Antibody Fv designs against the archaeal repressor ArsR2

The starting design is an antibody Fv that sits on helices of ArsR2, an arsenical resistance operon repressor from Archaea. Target and binder are modeled together, so all structures and outcomes are computed, not measured.

Target: MRTDILKAMADETRLGILARLRKGEVCACKLPKLVGTTQPAVSQHLKVLSDSGLVQRRKEGTKRIYSLSPRGAKVLTAVSRW

Starting design: VH: QVQLVQSGAEVKKPGSSVKVSCKASGGTISNYNISWVRQAPGQGLEWMGWILASVGIANYAQKFQGRVIITADESSNTAYMELNSLKSEDTAVYYCAKGEFGELTIEKASLFFYMDIWGQGTMVTVSS VL: DIVLTQTPLSLPVSLGDQASISCRSSQSLESRGGDLRLHWYLQKPGQSPKLLIYKGSNRASGVPDRFSGSGSGTDFTLKISRVEAEDLGVYFCSQGLNFLTATFGAGTKLELK

The two are predicted to dock like this:
């Protein structure tokens, strides 16, 4: 549902994660330092973003690598226009 | 220079619907957030909703959820606001406006919402 | 919902006066990055609203420097250093916290004594 996508974006920590993901994929392990919080908090935020369809993940060994989904990339482009 | 030009005034009966148009010139509607704001006579401004035309996502104020439909048509470069089940308290001037969400960067992980270009307004009168 | 309370609702002035309009929010409008999510619009008689100040203190294009915005947290102020006839009208503050929705203050009518 479109409202779920917008609610997933309505948080400064999640917006920070999304902003980083616009520049390419990243290991979930690097996000706590980037957005100024703990790994458990980042994991909860990533679940919200994933459940909304904005991000996707893949495994690389023991690492969880996150990227924008195709839908997530389009939405972020739309909201970032001037 | 981007401009928003709205359709003309309308007189409607209670229970009917109205669809107001907002045509962009000097820009492409699908590149914008288009908001709708109304103002009853002698009253303040009331935000109704917005649309991101490029992705087909609309968001509505809770008060209007279920009665308002905001759409955009890229081929005519026009956004629309349809308000259903009209009542006399819906008498107002209806404005469209180009919204800005600001810049999303890693350093500033924030989005904003303000309206920098406004249409001329469309008077909708609901009377029996 | 975030409530914006403007004071005064009516501000009679003489041309050349300084004017000050207050907007108070029921919640903080500061972003984590320090930006202010409070904006000001001017609606001149018979016209559409026009953006005057965005993000607390930034003047929109073409807005003279006699207009200034300031504030922090929940308290915001719009000042006009010397009122001119073209400044008369209704001033609205507005917020767009989390970009999803917007709300407006009730408006302040700047009018001649």
């Amino acid at each position: 549902m479109r409202t779920d996508i917008l609610k997933a974006m309505a948080d400064e920590t999640r917006l920070g994660i999304l902003a980083r993901l616009r520049k390419g994929e990243v290991c979930a392990c690097k996000l706590p330092k980037l957005v100024g919080t703990t790994q458990p908090a980042v994991s909860q935020h990533l679940k919200v973003l994933s459940d909304s369809g904005l991000v996707q993940r893949r495994k690389e060994g023991t690492k969880r690598i996150y990227s924008l989904s195709p839908r997530g990339a389009k939405v972020l482009t739309a909201v970032s226009r001037w | 220079q981007v401009q928003l030009v709205q359709s003309g005034a309308e007189v409607k009966k209670p229970g009917s619907s109205v669809k107001v148009s907002c045509k962009a010139s000097g820009g492409t509607i699908s590149n914008y957030n288009i908001s709708w704001v109304r103002q009853a006579p002698g009253q303040g401004l009331e935000w109704m909703g917005w649309i991101l035309a490029s992705v087909g996502i609309a968001n509505y104020a809770q008060k209007f959820q279920g009665r308002v439909i905001i759409t955009a048509d890229e081929s005519s470069n026009t956004a629309y606001m349809e308000l259903n089940s009209l009542k006399s308290e819906d008498t107002a001037v209806y404005y469209c406006a180009k919204g800005e969400f600001g810049e999303l960067t890693i350093e500033k992980a924030s989005l904003f919402f303000y309206m920098d270009i406004w249409g001329q307004g469309t008077m909708v009168t609901v009377s029996s | 919902d975030i409530v914006l309370t403007q004071t005064p609702l009516s501000l009679p002035v003489s041309l050349g006066d300084q004017a000050s309009i207050s907007c108070r929010s029921s919640q903080s409008l500061e972003s984590r990055g320090g930006d202010l999510r409070l904006h000001w619009y001017l609606q001149k008689p018979g016209q559409s609203p026009k953006l005057l100040i965005y993000k607390g203190s930034n003047r929109a294009s073409g807005v003279p420097d006699r207009f200034s915005g300031s504030g922090s947290g929940t308290d915001f102020t719009l000042k006009i250093s010397r009122v001119e006839a073209e400044d008369l009208g209704v001033y609205f503050c507005s917020q767009g916290l989390n970009f999803l929705t917007a709300t407006f203050g009730a408006g302040t009518k700047l009018e001649l004594k």

Numbering is sequential along each chain. Binder residues are marked heavy or light, and all others belong to the target. Heavy CDR-H2 lies against Arg2, Leu6 and the helix running from Arg71 to Val79. Heavy CDR-H3 covers Leu15, Ala19, Arg20 and Val79. Light CDR-L3 rests on Leu6, Met9 and Ala10, while light Arg32 and Arg37 form salt bridges with Glu12.

1. Heavy G56D + heavy A58L + light F99L moves predicted binding upward from the start. Light Phe99 lies on Leu6 and Met9, whereas the smaller leucine meets Val79 and heavy Leu111 picks up Met9. Heavy Asp56 and Leu58 only graze Arg2. Better nonpolar packing may explain the gain, though no substitution is isolated. This becomes the working design.

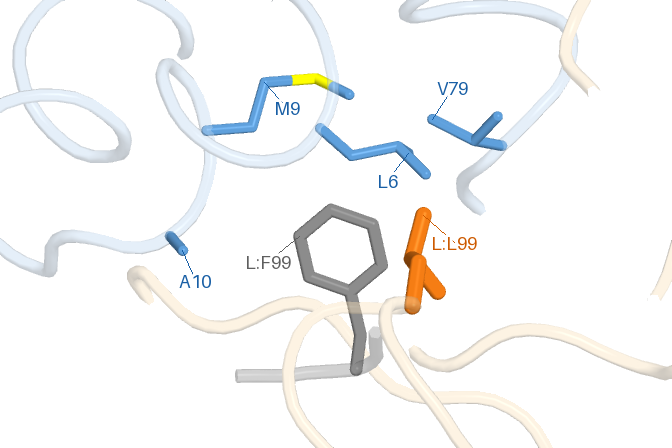
Light F99L near Leu6, Met9 and Val79, with the old side chain gray, the new one orange and target residues blue. The close-ups each come from a single predicted structure, whose polar contacts are dashed; only those that persist from model to model count as bonds in the text.

2. Heavy L52I + heavy A109P makes the modeled binder stickier toward the target. Heavy Pro109 keeps alanine's contact with Leu15 and adds Glu12, and its ring may stiffen the loop. Heavy Ile52 loosens leucine's contact with Ala78. Both are carried forward.

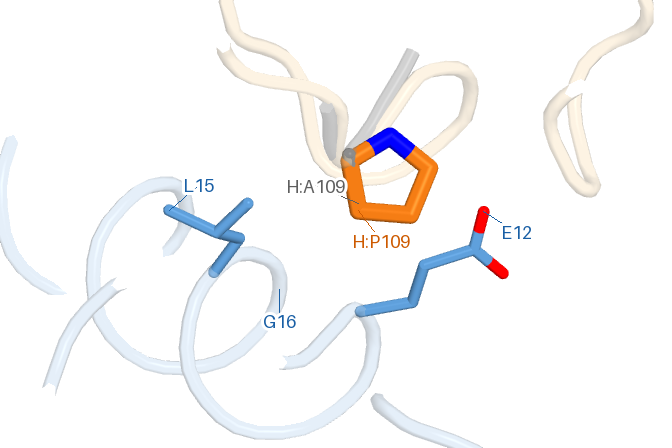
Heavy A109P beside Glu12, Leu15 and Gly16.

3. The heavy I57Y + heavy T105I variant is a weaker predicted binder than the working design. Heavy Tyr57 adds Val79 to isoleucine's contacts with Leu6 and Val75, while heavy position 105 still just brushes Ala19. Heavy Asn59 loses Leu6, and heavy Ile106 trades Ala19 and Arg20 for Leu34, suggesting that added bulk displaces neighbors. Neither is kept.

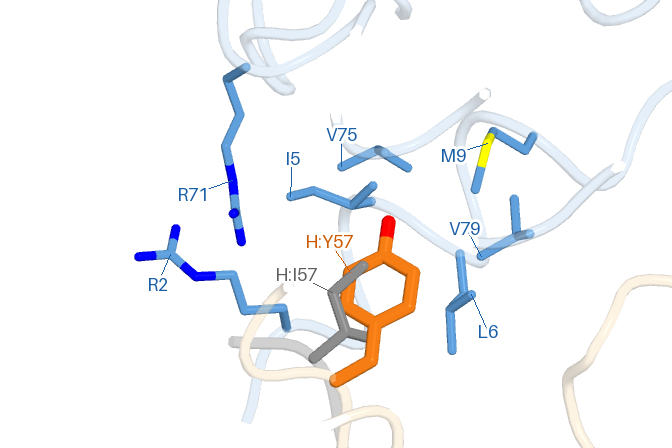
Heavy I57Y among Leu6, Val75 and Val79.

4. Heavy I57M + light R32D is expected to leave binding about as is. Heavy Met57 covers Leu6 and Val75 as isoleucine does. Light Asp32 replaces a salt bridge with a like charge beside Glu12, but light Arg37 now pairs with that glutamate, perhaps compensating. The working design stays.

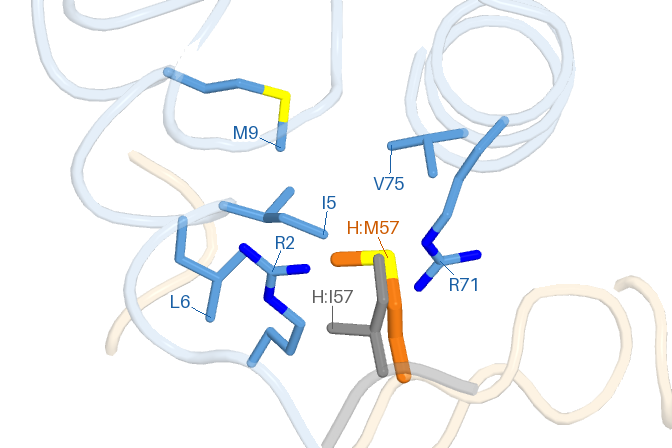
Heavy I57M beside Leu6 and Val75.

5. Per the model, heavy L104V + light N98S probably leaves recognition of the target intact. Heavy Leu104 contacts Leu15, Ala19 and Arg22; the shorter valine instead lies on Trp82 and forms a backbone hydrogen bond with Arg81. Light Ser98 gives up Ala10. New hydrogen bonds elsewhere may offset the losses. Neither is adopted.

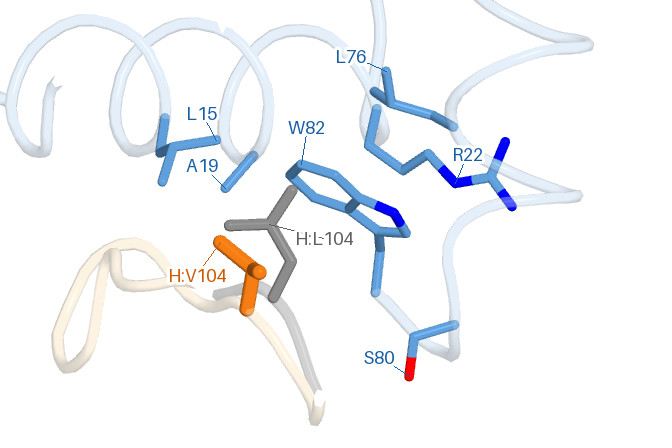
Heavy L104V near Leu15, Ala19 and Trp82.

6. Introduced into the working design, heavy E103R + light S31E produces no net change in predicted binding. Heavy Arg103 keeps glutamate's packing on Arg81 and adds packing and a hydrogen bond to Trp82. Light Glu31 loses serine's faint contact with Glu12, and light Arg32 loses its backbone hydrogen bond there. The pair is dropped.

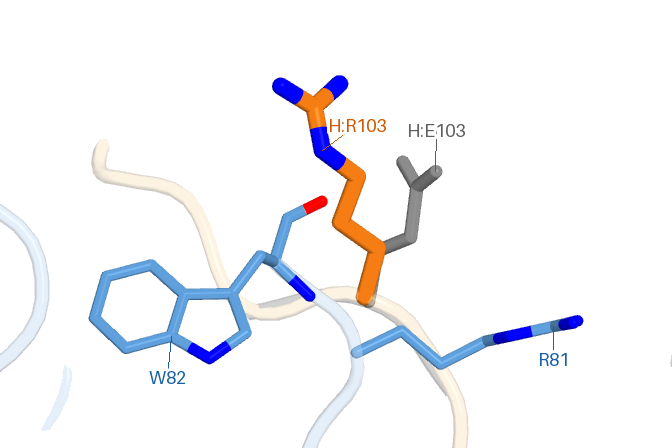
Heavy E103R beside Arg81 and Trp82.

7. After heavy S54G + heavy N59Q, modeled binding moves neither up nor down. Heavy Ser54 only grazes Lys74, so glycine has little to lose, and the longer amide of heavy Gln59 rests on Leu6 as asparagine does. The working design is unchanged.

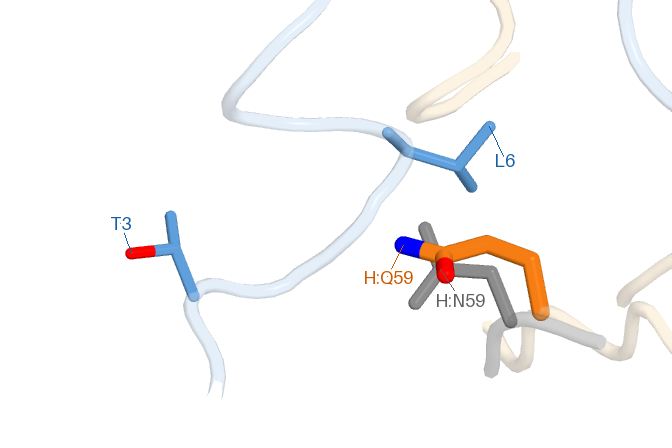
Heavy N59Q near Thr3 and Leu6.

8. Heavy I52L + heavy I106V makes the modeled binder no more or less sticky. Heavy Leu52 regains Ala78, and heavy Val106 holds Ala19 and Arg20 with one carbon fewer. The neutral reversal at heavy 52 hints that the proline matters more in design 2. Neither is kept.

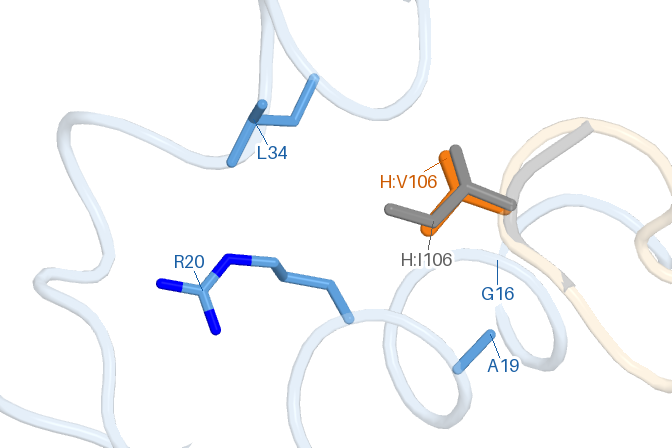
Heavy I106V beside Ala19 and Arg20.

9. The heavy W50F + heavy E100R variant is about equal to the working design in predicted binding. Heavy Phe50 loses tryptophan's contact with Leu6, which light Leu99 picks up. Heavy Arg100 forfeits the salt bridge to Arg81, and nearby loop contacts lapse. The contacts do not explain why this costs so little. Both are set aside.

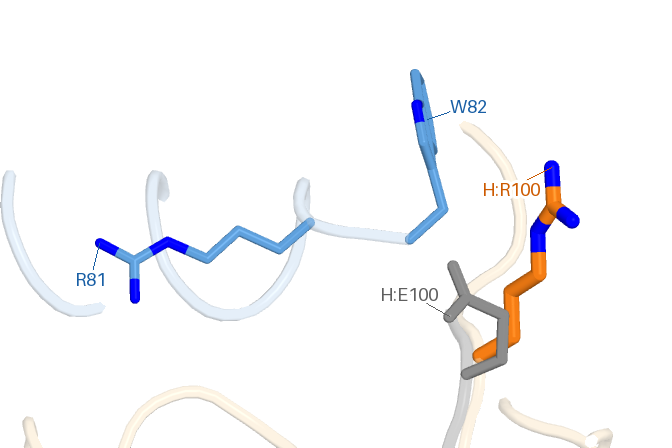
Heavy E100R near Arg81 and Trp82.

10. Heavy I52L + heavy I57L + heavy I106V is expected to leave binding much the same. Heavy Leu52 and Val106 sit as in design 8, while heavy Leu57 keeps Leu6 and swaps Val75 for Ile5. Similar aliphatic side chains seem interchangeable here. None is carried forward.

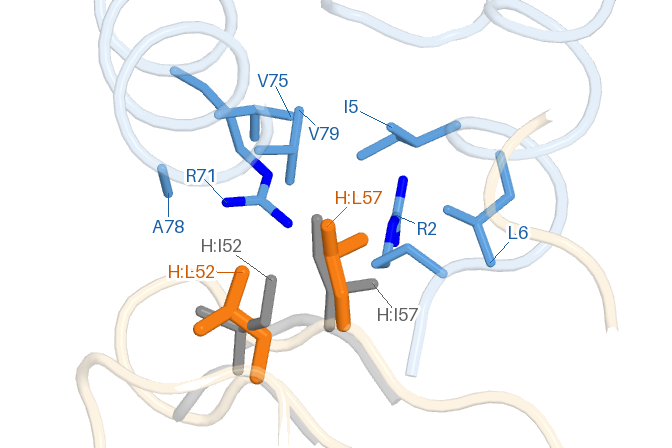
Heavy I57L and I52L near Ile5, Leu6, Val75 and Ala78.

11. Per the model, heavy D56G + heavy L58A probably preserves recognition. Restoring these starting residues removes only marginal contacts with Arg2. That points to light F99L as the likelier source of the gain in design 1, although the background now differs. The working design keeps heavy Asp56 and Leu58.

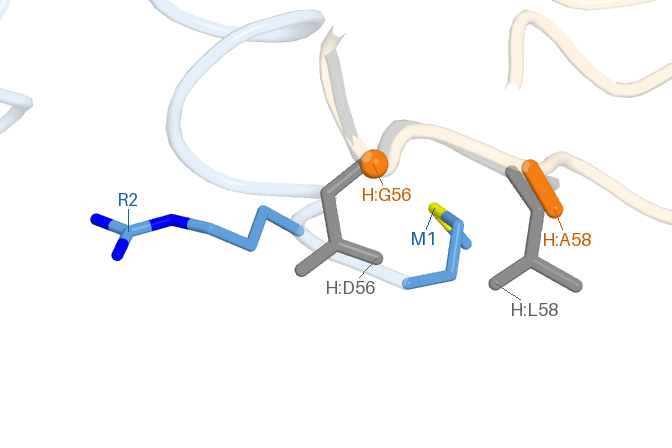
Heavy D56G and L58A near Met1 and Arg2.

12. Introduced into the working design, heavy N33M + heavy I106V produces a predicted gain in binding. Heavy Val106 retains Ala19 and Arg20, and neither residue at heavy 33 steadily touches the target, so contacts do not explain the result. Since the valine appears in two neutral designs, methionine may help indirectly, perhaps by supporting the loops. This becomes the working design.

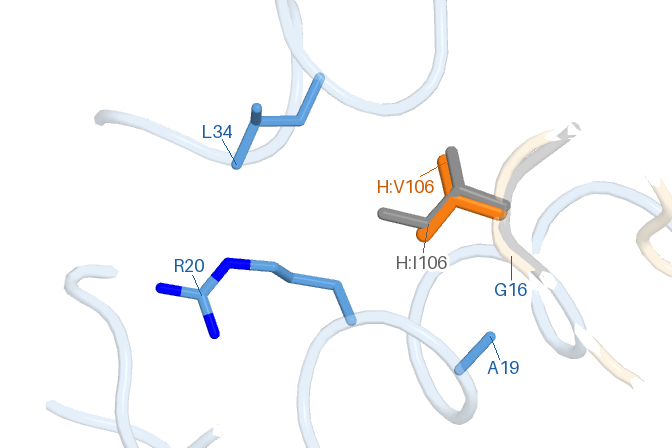
Heavy I106V near Gly16, Ala19, Arg20 and Leu34.

13. After heavy I57W + heavy L111D, modeled binding moves sharply downward. Heavy Ile57 now only skims Arg2 and Arg71, whereas tryptophan spreads over Arg2, Ile5, Met9, Val75 and Val79. Heavy Asp111 keeps Leu15 but loses leucine's contacts with Met9 and Val79. A charge in this nonpolar patch is probably costly, and the large ring may also crowd it. Both are discarded.

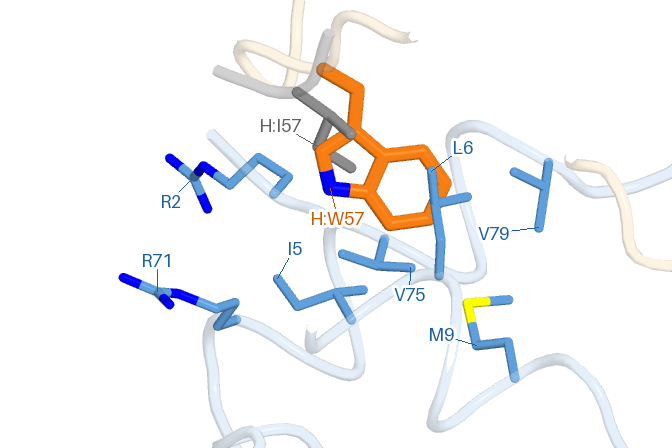
Heavy I57W among Arg2, Ile5, Met9, Val75 and Val79.

14. Heavy L104N + light R32H + light L99F makes the modeled binder far less sticky. Heavy Asn104 hydrogen-bonds to the Leu15 backbone but loses Ala19. Light His32 gives up the Glu12 salt bridge, and light Phe99 leaves Val79 for Lys7 and Ala10. Valine at heavy 104 and aspartate at light 32 are tolerated earlier, so polarity at heavy 104 is a plausible but unisolated cause. None is kept.

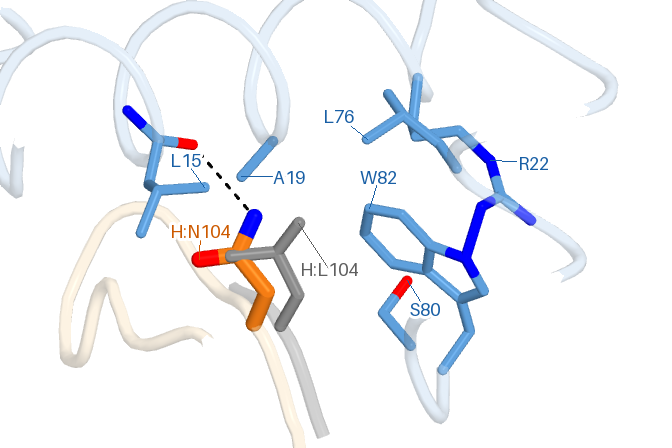
Heavy L104N near Leu15, Ala19 and Arg22.

15. The heavy P109I + light R32L variant is a weaker predicted binder than the working design. Heavy Ile109 keeps Leu15 but exchanges Glu12 for Gly16. Light Leu32 still touches Glu12 without a salt bridge. Losing proline's shape and the charge pair together may loosen the hold there. The working design stays.

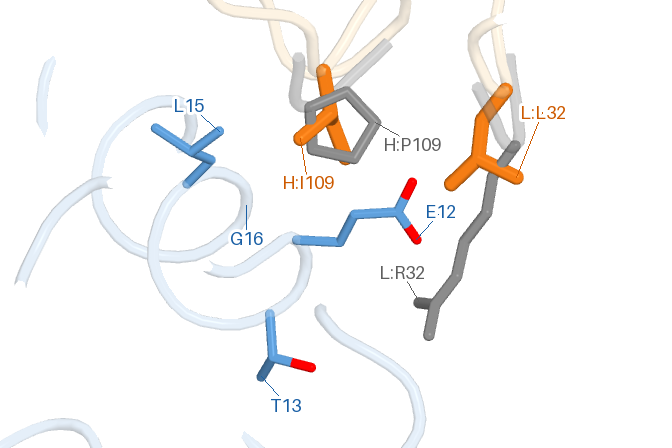
Heavy P109I and light R32L around Glu12, Leu15 and Gly16.

16. Light R32K + light L99Y is expected to leave binding roughly as is. Light Lys32 only brushes Glu12, so that salt bridge again seems dispensable. Light Tyr99 moves from Val79 to Lys7 and Ala10, much as phenylalanine does in design 14, but here light Leu100 takes over Val79, possibly compensating. Neither is adopted.

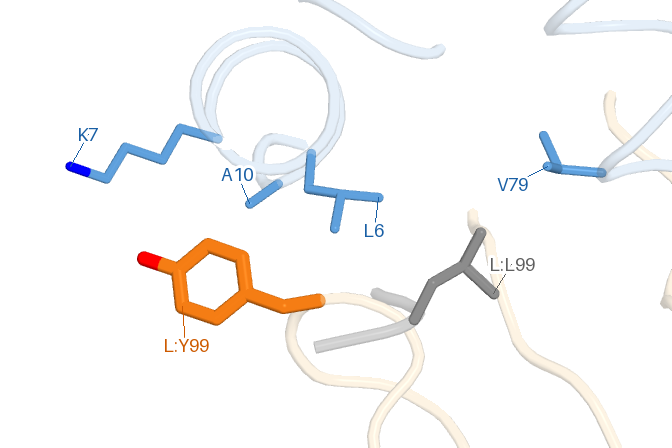
Light L99Y near Lys7, Ala10 and Val79.

The best overall is design 12, carrying heavy N33M + L52I + G56D + A58L + I106V + A109P and light F99L. It is predicted to bind far better than the start, and its modeled interface is confident.

Final design: VH: QVQLVQSGAEVKKPGSSVKVSCKASGGTISNYMISWVRQAPGQGLEWMGWIIASVDILNYAQKFQGRVIITADESSNTAYMELNSLKSEDTAVYYCAKGEFGELTVEKPSLFFYMDIWGQGTMVTVSS VL: DIVLTQTPLSLPVSLGDQASISCRSSQSLESRGGDLRLHWYLQKPGQSPKLLIYKGSNRASGVPDRFSGSGSGTDFTLKISRVEAEDLGVYFCSQGLNLLTATFGAGTKLELK

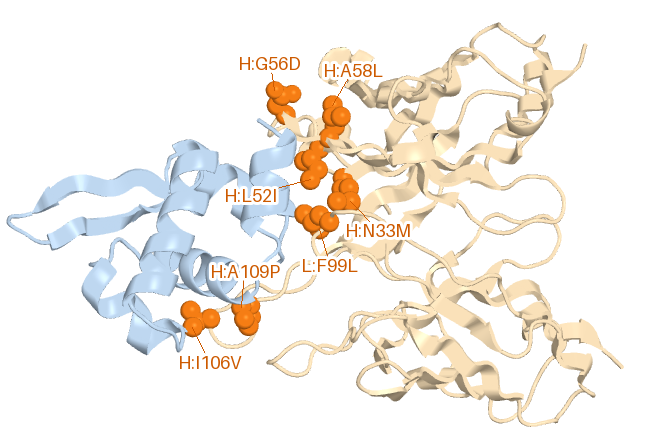
The final complex, with the target pale blue, the binder pale orange and side chains that differ from the start as orange spheres.

The predictions favor nonpolar coverage of Met9, Leu15, Ala19 and Val79. Heavy Leu111, Leu104 and Phe101 and light Leu99 supply it, with compact heavy Pro109 against Glu12 and Leu15. A medium aliphatic side chain suits heavy 57 near Leu6, and valine or isoleucine suits heavy 106 on Ala19 and Arg20. Heavy Met33 accompanies a gain without touching the target. Salt bridges from light Arg32 to Glu12, heavy Asp56 to Arg2 and heavy Glu100 to Arg81 complement the target's charges, but each appears replaceable.

The predictions argue against large aromatics at heavy 57, polar or charged residues at heavy 104 and 111, and replacing heavy Pro109 with isoleucine, though each is seen only alongside other substitutions.